# Redesigning a minibinder against a bacterial FHA domain-containing protein

The target is a bacterial FHA domain-containing protein.

Target sequence: MSFVYCPECGFQNPESANYCSKCGALLVKDEGGAETTQTYTPEEITDEEGPLDDIAAEGPALVVRSGGGRAGEHFIPQGDRTTIGRSPDNDIFLDDVTVSRKHAVVLQSGGELRIEDLGSLNGTFVNRRRIDAATRLESGDEVQIGKYRLSFISK

Starting binder sequence: SRMERLLREFTAAAKAYRDAVENSDRVPEIRISYALDDVSQAGQKVRREARRLGDERIVEAQERLFAELRALQFDPALRPEMARLMFEFIRFAQ

Modelled complex:
Amino acid sequence: MSFVYCPECGFQNPESANYCSKCGALLVKDEGGAETTQTYTPEEITDEEGPLDDIAAEGPALVVRSGGGRAGEHFIPQGDRTTIGRSPDNDIFLDDVTVSRKHAVVLQSGGELRIEDLGSLNGTFVNRRRIDAATRLESGDEVQIGKYRLSFISK
Amino acid sequence: SRMERLLREFTAAAKAYRDAVENSDRVPEIRISYALDDVSQAGQKVRREARRLGDERIVEAQERLFAELRALQFDPALRPEMARLMFEFIRFAQ
Repeated sequence: MSFVYCPECGFQNPESANYCSKCGALLVKDEGGAETTQTYTPEEITDEEGPLDDIAAEGPALVVRSGGGRAGEHFIPQGDRTTIGRSPDNDIFLDDVTVSRKHAVVLQSGGELRIEDLGSLNGTFVNRRRIDAATRLESGDEVQIGKYRLSFISK
Repeated sequence: SRMERLLREFTAAAKAYRDAVENSDRVPEIRISYALDDVSQAGQKVRREARRLGDERIVEAQERLFAELRALQFDPALRPEMARLMFEFIRFAQ
């Protein structure tokens, strides 16, 4: 039996399916290598500190500074392990071709947060340095994952 | 051995990528992208095991491969060259 994979979420569908059973996206026949993502969005928020202070009061957070037209979104890691990637199955879903399906993970232990790259092609960067091992995050650190630039904020 | 298994897994991922590229007129872009993700994840496991074993020759070759893949990844015309580089690494590592 042949399969087709959803261009939006990657879910495996029967070849005859017209719509993805997981996300509802139209399954498109390839007419010449159609692109799965759009080409451009403006991405950056200003260096305003007020909203970041409110977010930090709720506990550790990752805040989108730019990427995917999603500047201003924030994510609060829950539990010991928070996954980041292009697949909707991740706890932090970053939908862009520059982000690997399973890109990175945030690990929390003893009040310390670390980030680890899960084998991504484009790498995970903390403060403009590519990481190759689990790396402690401190408030104000910049995290780059594909085109997404995030700030780690904590009290 | 564990390294032999990881190299077989990398080879399988590289073959899947090459096959997707060779059939790119019938394969969605997301599938090609996911095949490349699989190569990347398998290559990272090979690098980690090579590092654990102290095989700096394989560590350096894997790092060179991935630097090249990063440089070429956004030009569809260069996908065959990316596949060629994967198989060049496979031959080197065996």

Every structure and effect on binding described here is computed, not measured.

## 1. Q41E

Binder Q41, on helix 2, only grazes target K102, L118 and G119. With Q41E, the design comes out ahead of the starting binder in the prediction and becomes the reference, on which subsequent changes are made. E41 forms a salt bridge with target R101, suggesting that an acid suits this basic patch. Binder R70 also gains a hydrogen bond to the backbone of target S21.

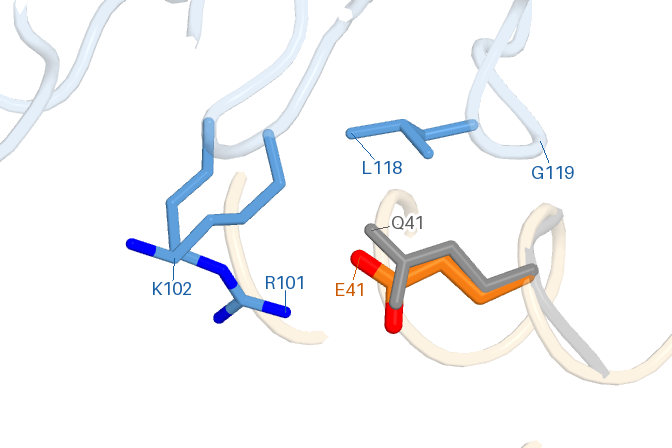
Q41E beside target R101, K102, L118 and G119 (blue), with the old side chain (gray) overlaid on the pose of the new one (orange). Each close-up shows one of several predicted models, with close polar atoms joined by dashes; some don't hold up in repeat predictions, and the text doesn't count them.

## 2. Q44R+R70E+F74Y

Binder Q44 rests against target G119, and binder F74 against target T98, while R70, on binder helix 3, hydrogen-bonds to the target backbone at S21 and L121. The combination scores far below the reference. No reliable bound arrangement emerges, and the loss cannot be assigned to any one change.

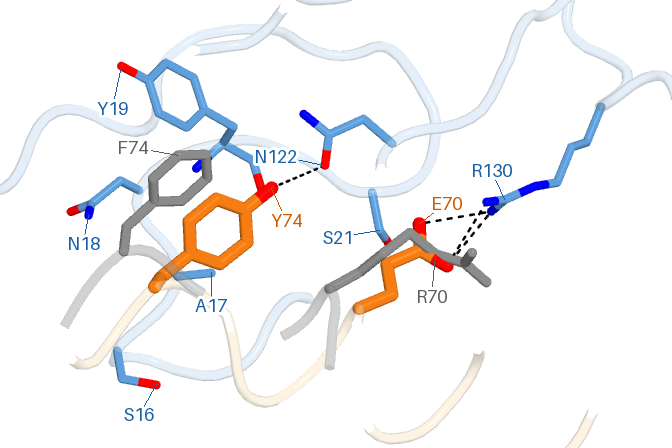
R70E and F74Y, with target residues including Y19, S21, N122 and R130.

## 3. S33T+R70Y

Binder S33 hydrogen-bonds to target R86, and binder R70 to the target backbone. This design is a much poorer predicted binder and cannot be placed with confidence. Tyrosine may be unable to reproduce arginine's hydrogen bonds, although S33T could also contribute.

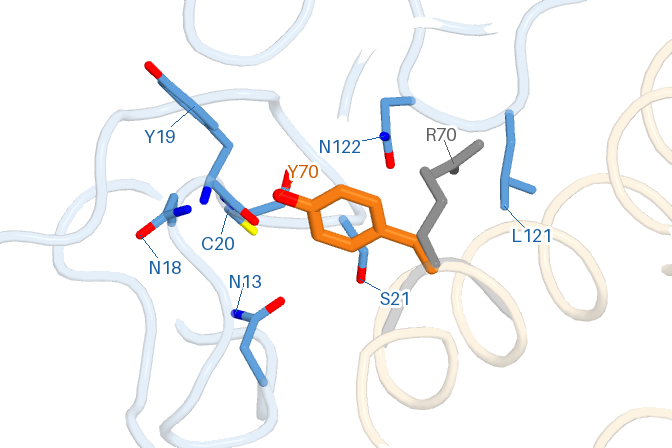
R70Y laid onto the earlier pose, near target S21, L121 and N122.

## 4. F74G

F74 lies in a binder loop and contacts target T98. On its change to glycine, the modelled interaction gets weaker, so phenylalanine stays. G74 makes no lasting contact, and the likely cost is lost packing, perhaps with a more flexible loop.

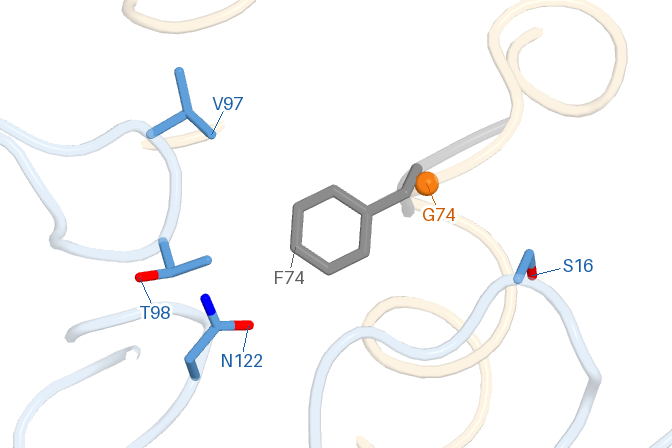
F74G with target S16, V97, T98 and N122.

## 5. Q44H

Binder Q44, on helix 2, lies against target G119. The histidine design scores above the reference and replaces it. H44 touches the same glycine, so the contacts do not explain the gain, though a flat ring may fit well over the exposed backbone there.

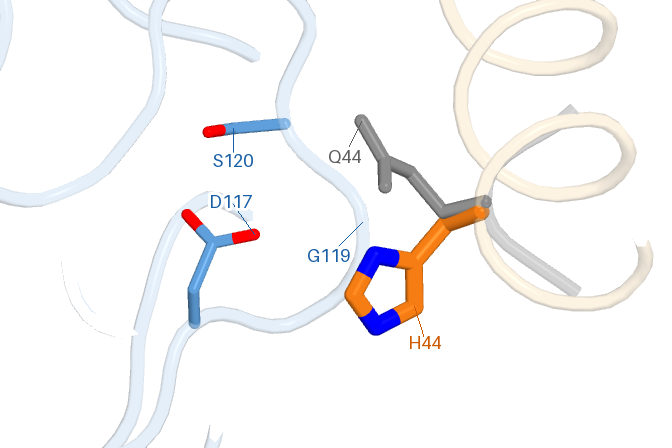
Q44H with target D117, G119 and S120.

## 6. Y34D+A67E+Q73R

Binder Y34 leans on target R101, binder A67 meets target F11 and S21, and binder Q73 touches target L121 and hydrogen-bonds to N122. Together, the changes come out far behind in the prediction and are dropped.

D34 forms salt bridges with target R86 and R101, and R73 keeps glutamine's partners. However, the binder shifts, E67 makes no stable contact, and binder R70 loses target S21. Disruption along helix 3 may outweigh the new charge pairing.

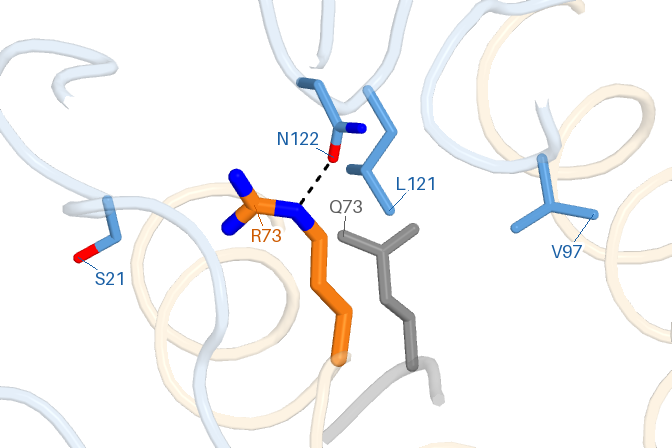
Q73R with target S21, V97, L121 and N122.

## 7. E88Q

Binder E88, on helix 4, has no persistent contact with the target. E88Q scores about level with the reference and is not kept. Q88 is equally uninvolved, which probably explains why the charge matters little.

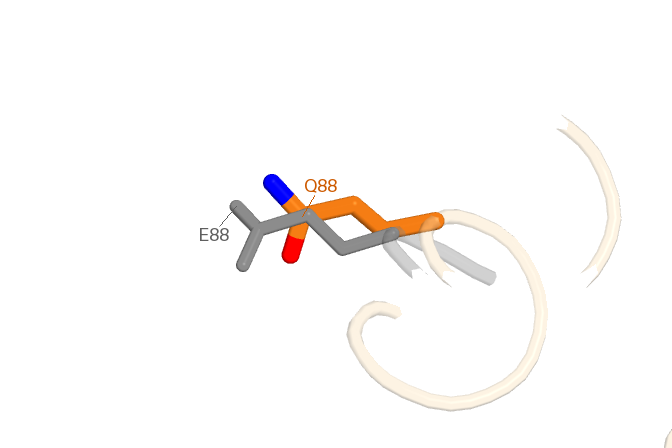
E88Q, with no target residue near enough to draw.

## 8. L36Y

Binder L36, on helix 2, makes a hydrophobic contact with target L121. With tyrosine here, the modelled interaction gets much weaker. No dependable complex is obtained, possibly because the larger, more polar side chain cannot fit where the leucines meet.

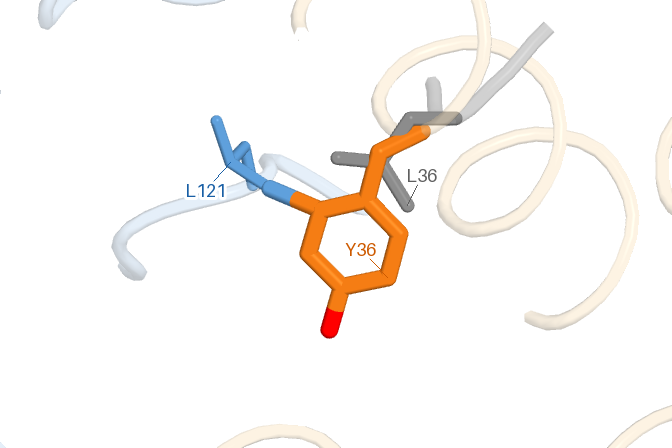
L36Y beside target L121.

## 9. R70E

Besides bonding to the target backbone at S21 and L121, binder R70 touches target N122 and lies near the similarly charged target R130. Reversing its charge gives a far poorer predicted binder. E70 only brushes the target, the binder moves, and its F66 leaves target L121. Glutamate cannot donate hydrogen bonds to backbone carbonyls, which apparently matters more than relieving repulsion.

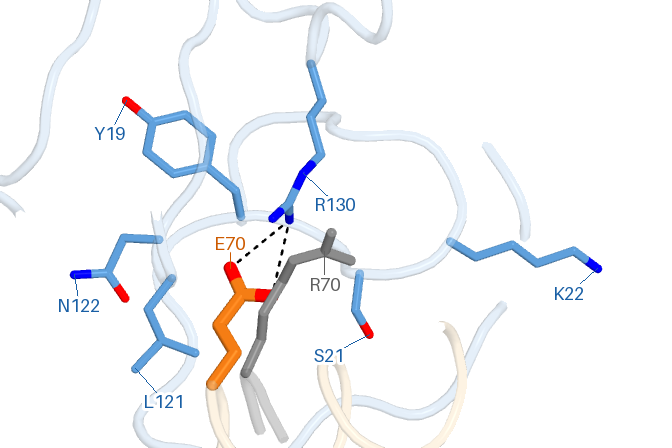
R70E with target residues including Y19, S21, L121 and R130.

## 10. Q73T+F74N

Binder Q73 engages target L121 and N122, while binder F74 covers target V97 and T98. The pair of changes scores well below the reference. In a shifted complex, T73 still touches L121 but lacks the hydrogen bond to N122, and N74 has no steady partner. Both replacements may be too small to span the gap.

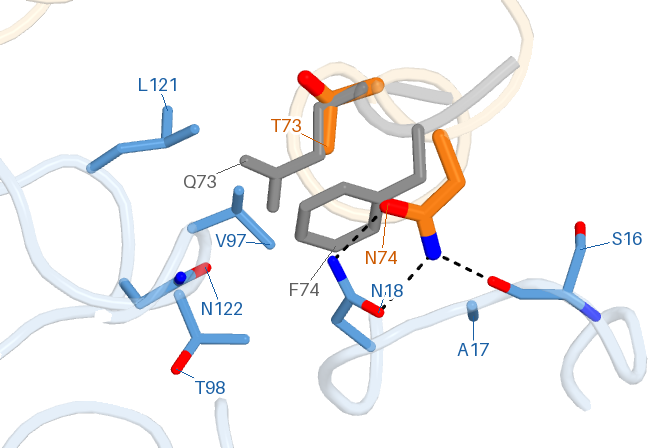
Q73T and F74N, with target residues including V97, T98, L121 and N122.

## 11. R51G+R70M

Binder R51, on helix 2, scarcely reaches target D132, whereas binder R70 is hydrogen-bonded to the target backbone. The prediction puts this design far behind, with no trustworthy placement. Methionine lacks arginine's hydrogen-bond donors and glycine can destabilize a helix, so either change might be responsible.

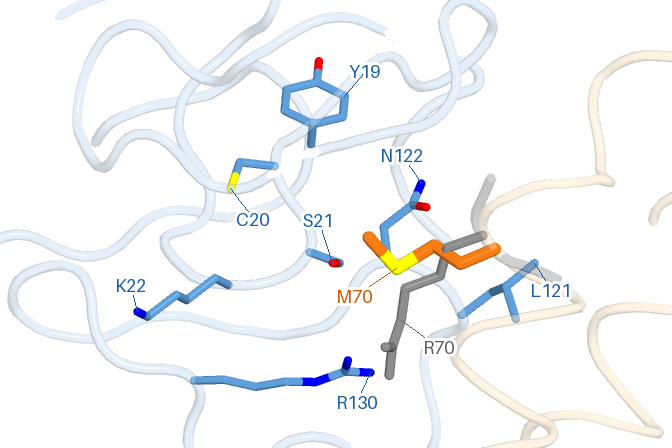
R70M with target residues including S21, L121, N122 and R130.

## 12. R70Y

Binder R70, which contacts target S21, L121 and N122, now changes to tyrosine alone. The modelled interaction becomes far weaker, and the binder's position is uncertain. R70Y is therefore enough to cause a large loss without the S33T of design 3, plausibly because a rigid ring cannot match arginine's reach and bonding.

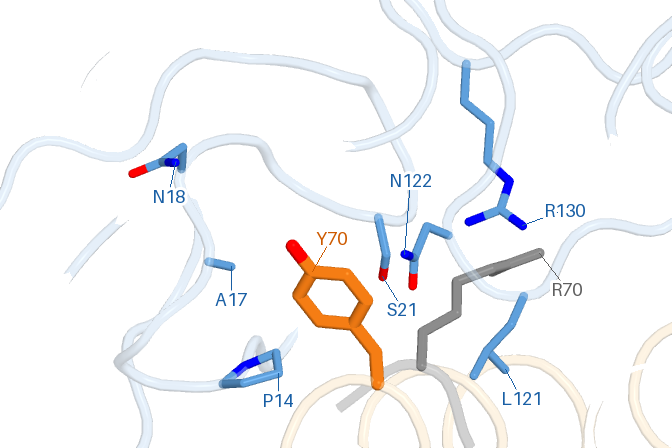
R70Y with target residues including P14, S21, L121 and R130.

## 13. S33I+Y34D

On binder helix 2, S33 hydrogen-bonds to target R86 and Y34 lies against target R101. This design is a better predicted binder and becomes the reference.

I33 settles against target V97. Binder D34 and D37 both form salt bridges with target R86 and R101, and binder E41 pairs with target K102. Hydrophobic packing and charge matching may both help, but their effects are not separated. D34 makes the same contacts in design 6, hinting that the loss there comes from A67E or Q73R.

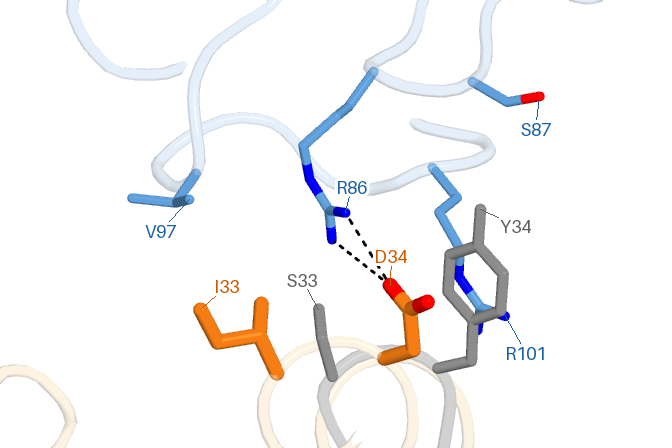
S33I and Y34D with target R86, S87, V97 and R101.

## 14. L6D+R47K+F66K

Binder L6 (helix 1) and R47 (helix 2) have no stable target contacts, while F66 (helix 3) sits against target L121. The modelled interaction gets stronger, and all three changes enter the reference. D6 and K47 remain unengaged, K66 only skims target G119, S120 and L121, and binder R70 now rests against target R130. These contacts offer no clear explanation for the gain.

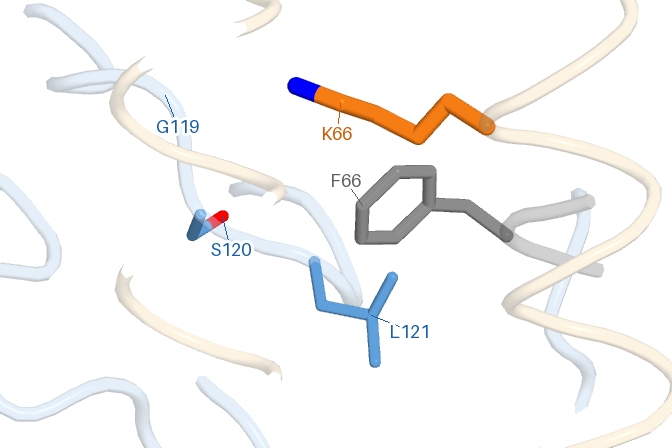
F66K with target G119, S120 and L121.

## 15. D34L+A71V

Binder D34 pairs with target R86 and R101, and binder A71 lightly touches target P14. Changing both puts the design far below the reference. L34 keeps the packing and backbone hydrogen bond with R101 but cannot form salt bridges, and V71 finds no steady partner. The lost charge is the likeliest cause, although A71V may share responsibility.

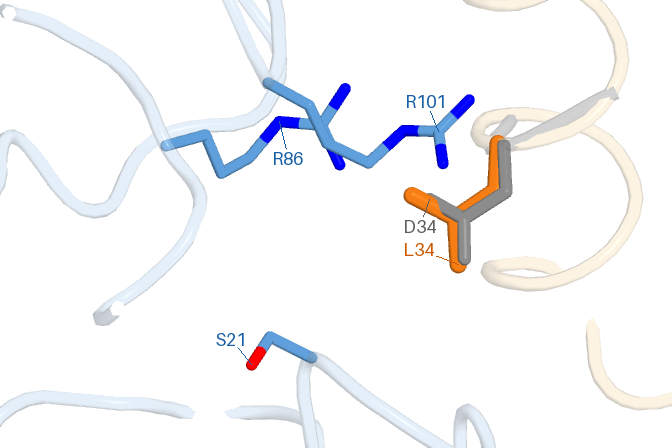
D34L near target S21, R86 and R101, with the old binder laid onto the new pose.

## 16. I33A+R70M

Binder I33 contacts target V97, while binder R70 touches target S21, L121 and R130 and hydrogen-bonds to the L121 backbone. The result is a much poorer predicted binder, and the reference stands. A33 loses V97, and M70 lies against target S21, L121 and N122 without the hydrogen bond. Packing alone seems insufficient at position 70, though the smaller residue at 33 may add to the loss.

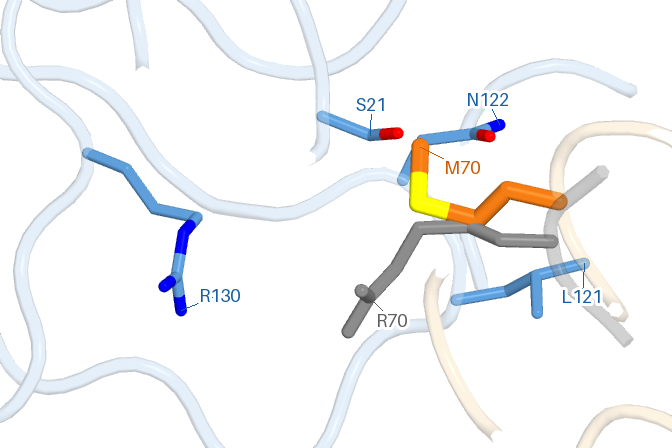
R70M with target S21, L121, N122 and R130.

## What the predictions favor

The best design overall is design 14, which carries L6D+S33I+Y34D+Q41E+Q44H+R47K+F66K. It scores far above the starting binder and has a confidently predicted interface.

Final binder sequence: SRMERDLREFTAAAKAYRDAVENSDRVPEIRIIDALDDVSEAGHKVKREARRLGDERIVEAQERLKAELRALQFDPALRPEMARLMFEFIRFAQ

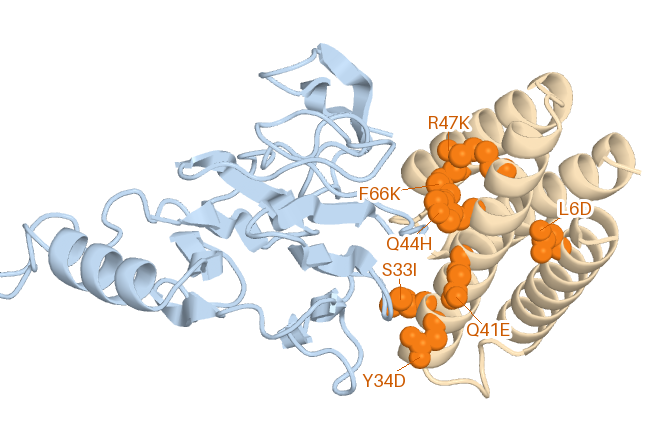
The final complex, with the target pale blue, the binder pale orange and the side chains that differ from the start as orange spheres.

The predictions favor an acidic face on binder helix 2, where D34, D37, D38 and E41 meet target R86, R101 and K102. Beside it, aliphatic side chains at binder positions 33 and 36 fit against target V97 and L121. The target loop from L118 to N122 offers both packing and hydrogen bonds: the binder's small, polar S40 bonds to its backbone, the H44 ring lies over L118 and G119, and the Q73 amide bonds to N122. Binder D37, D38 and S40 are never varied, so their roles rest on modelled contacts alone.

At binder position 70, the predictions strongly favor arginine despite the nearby target R130, probably for its backbone hydrogen bonding, and every design that replaces it falls far behind. They also argue against tyrosine at binder position 36 and glycine in place of F74. Less certainly, since the evidence comes from combined changes, they disfavor removing the acid at 34, shrinking I33, or altering A67 and Q73.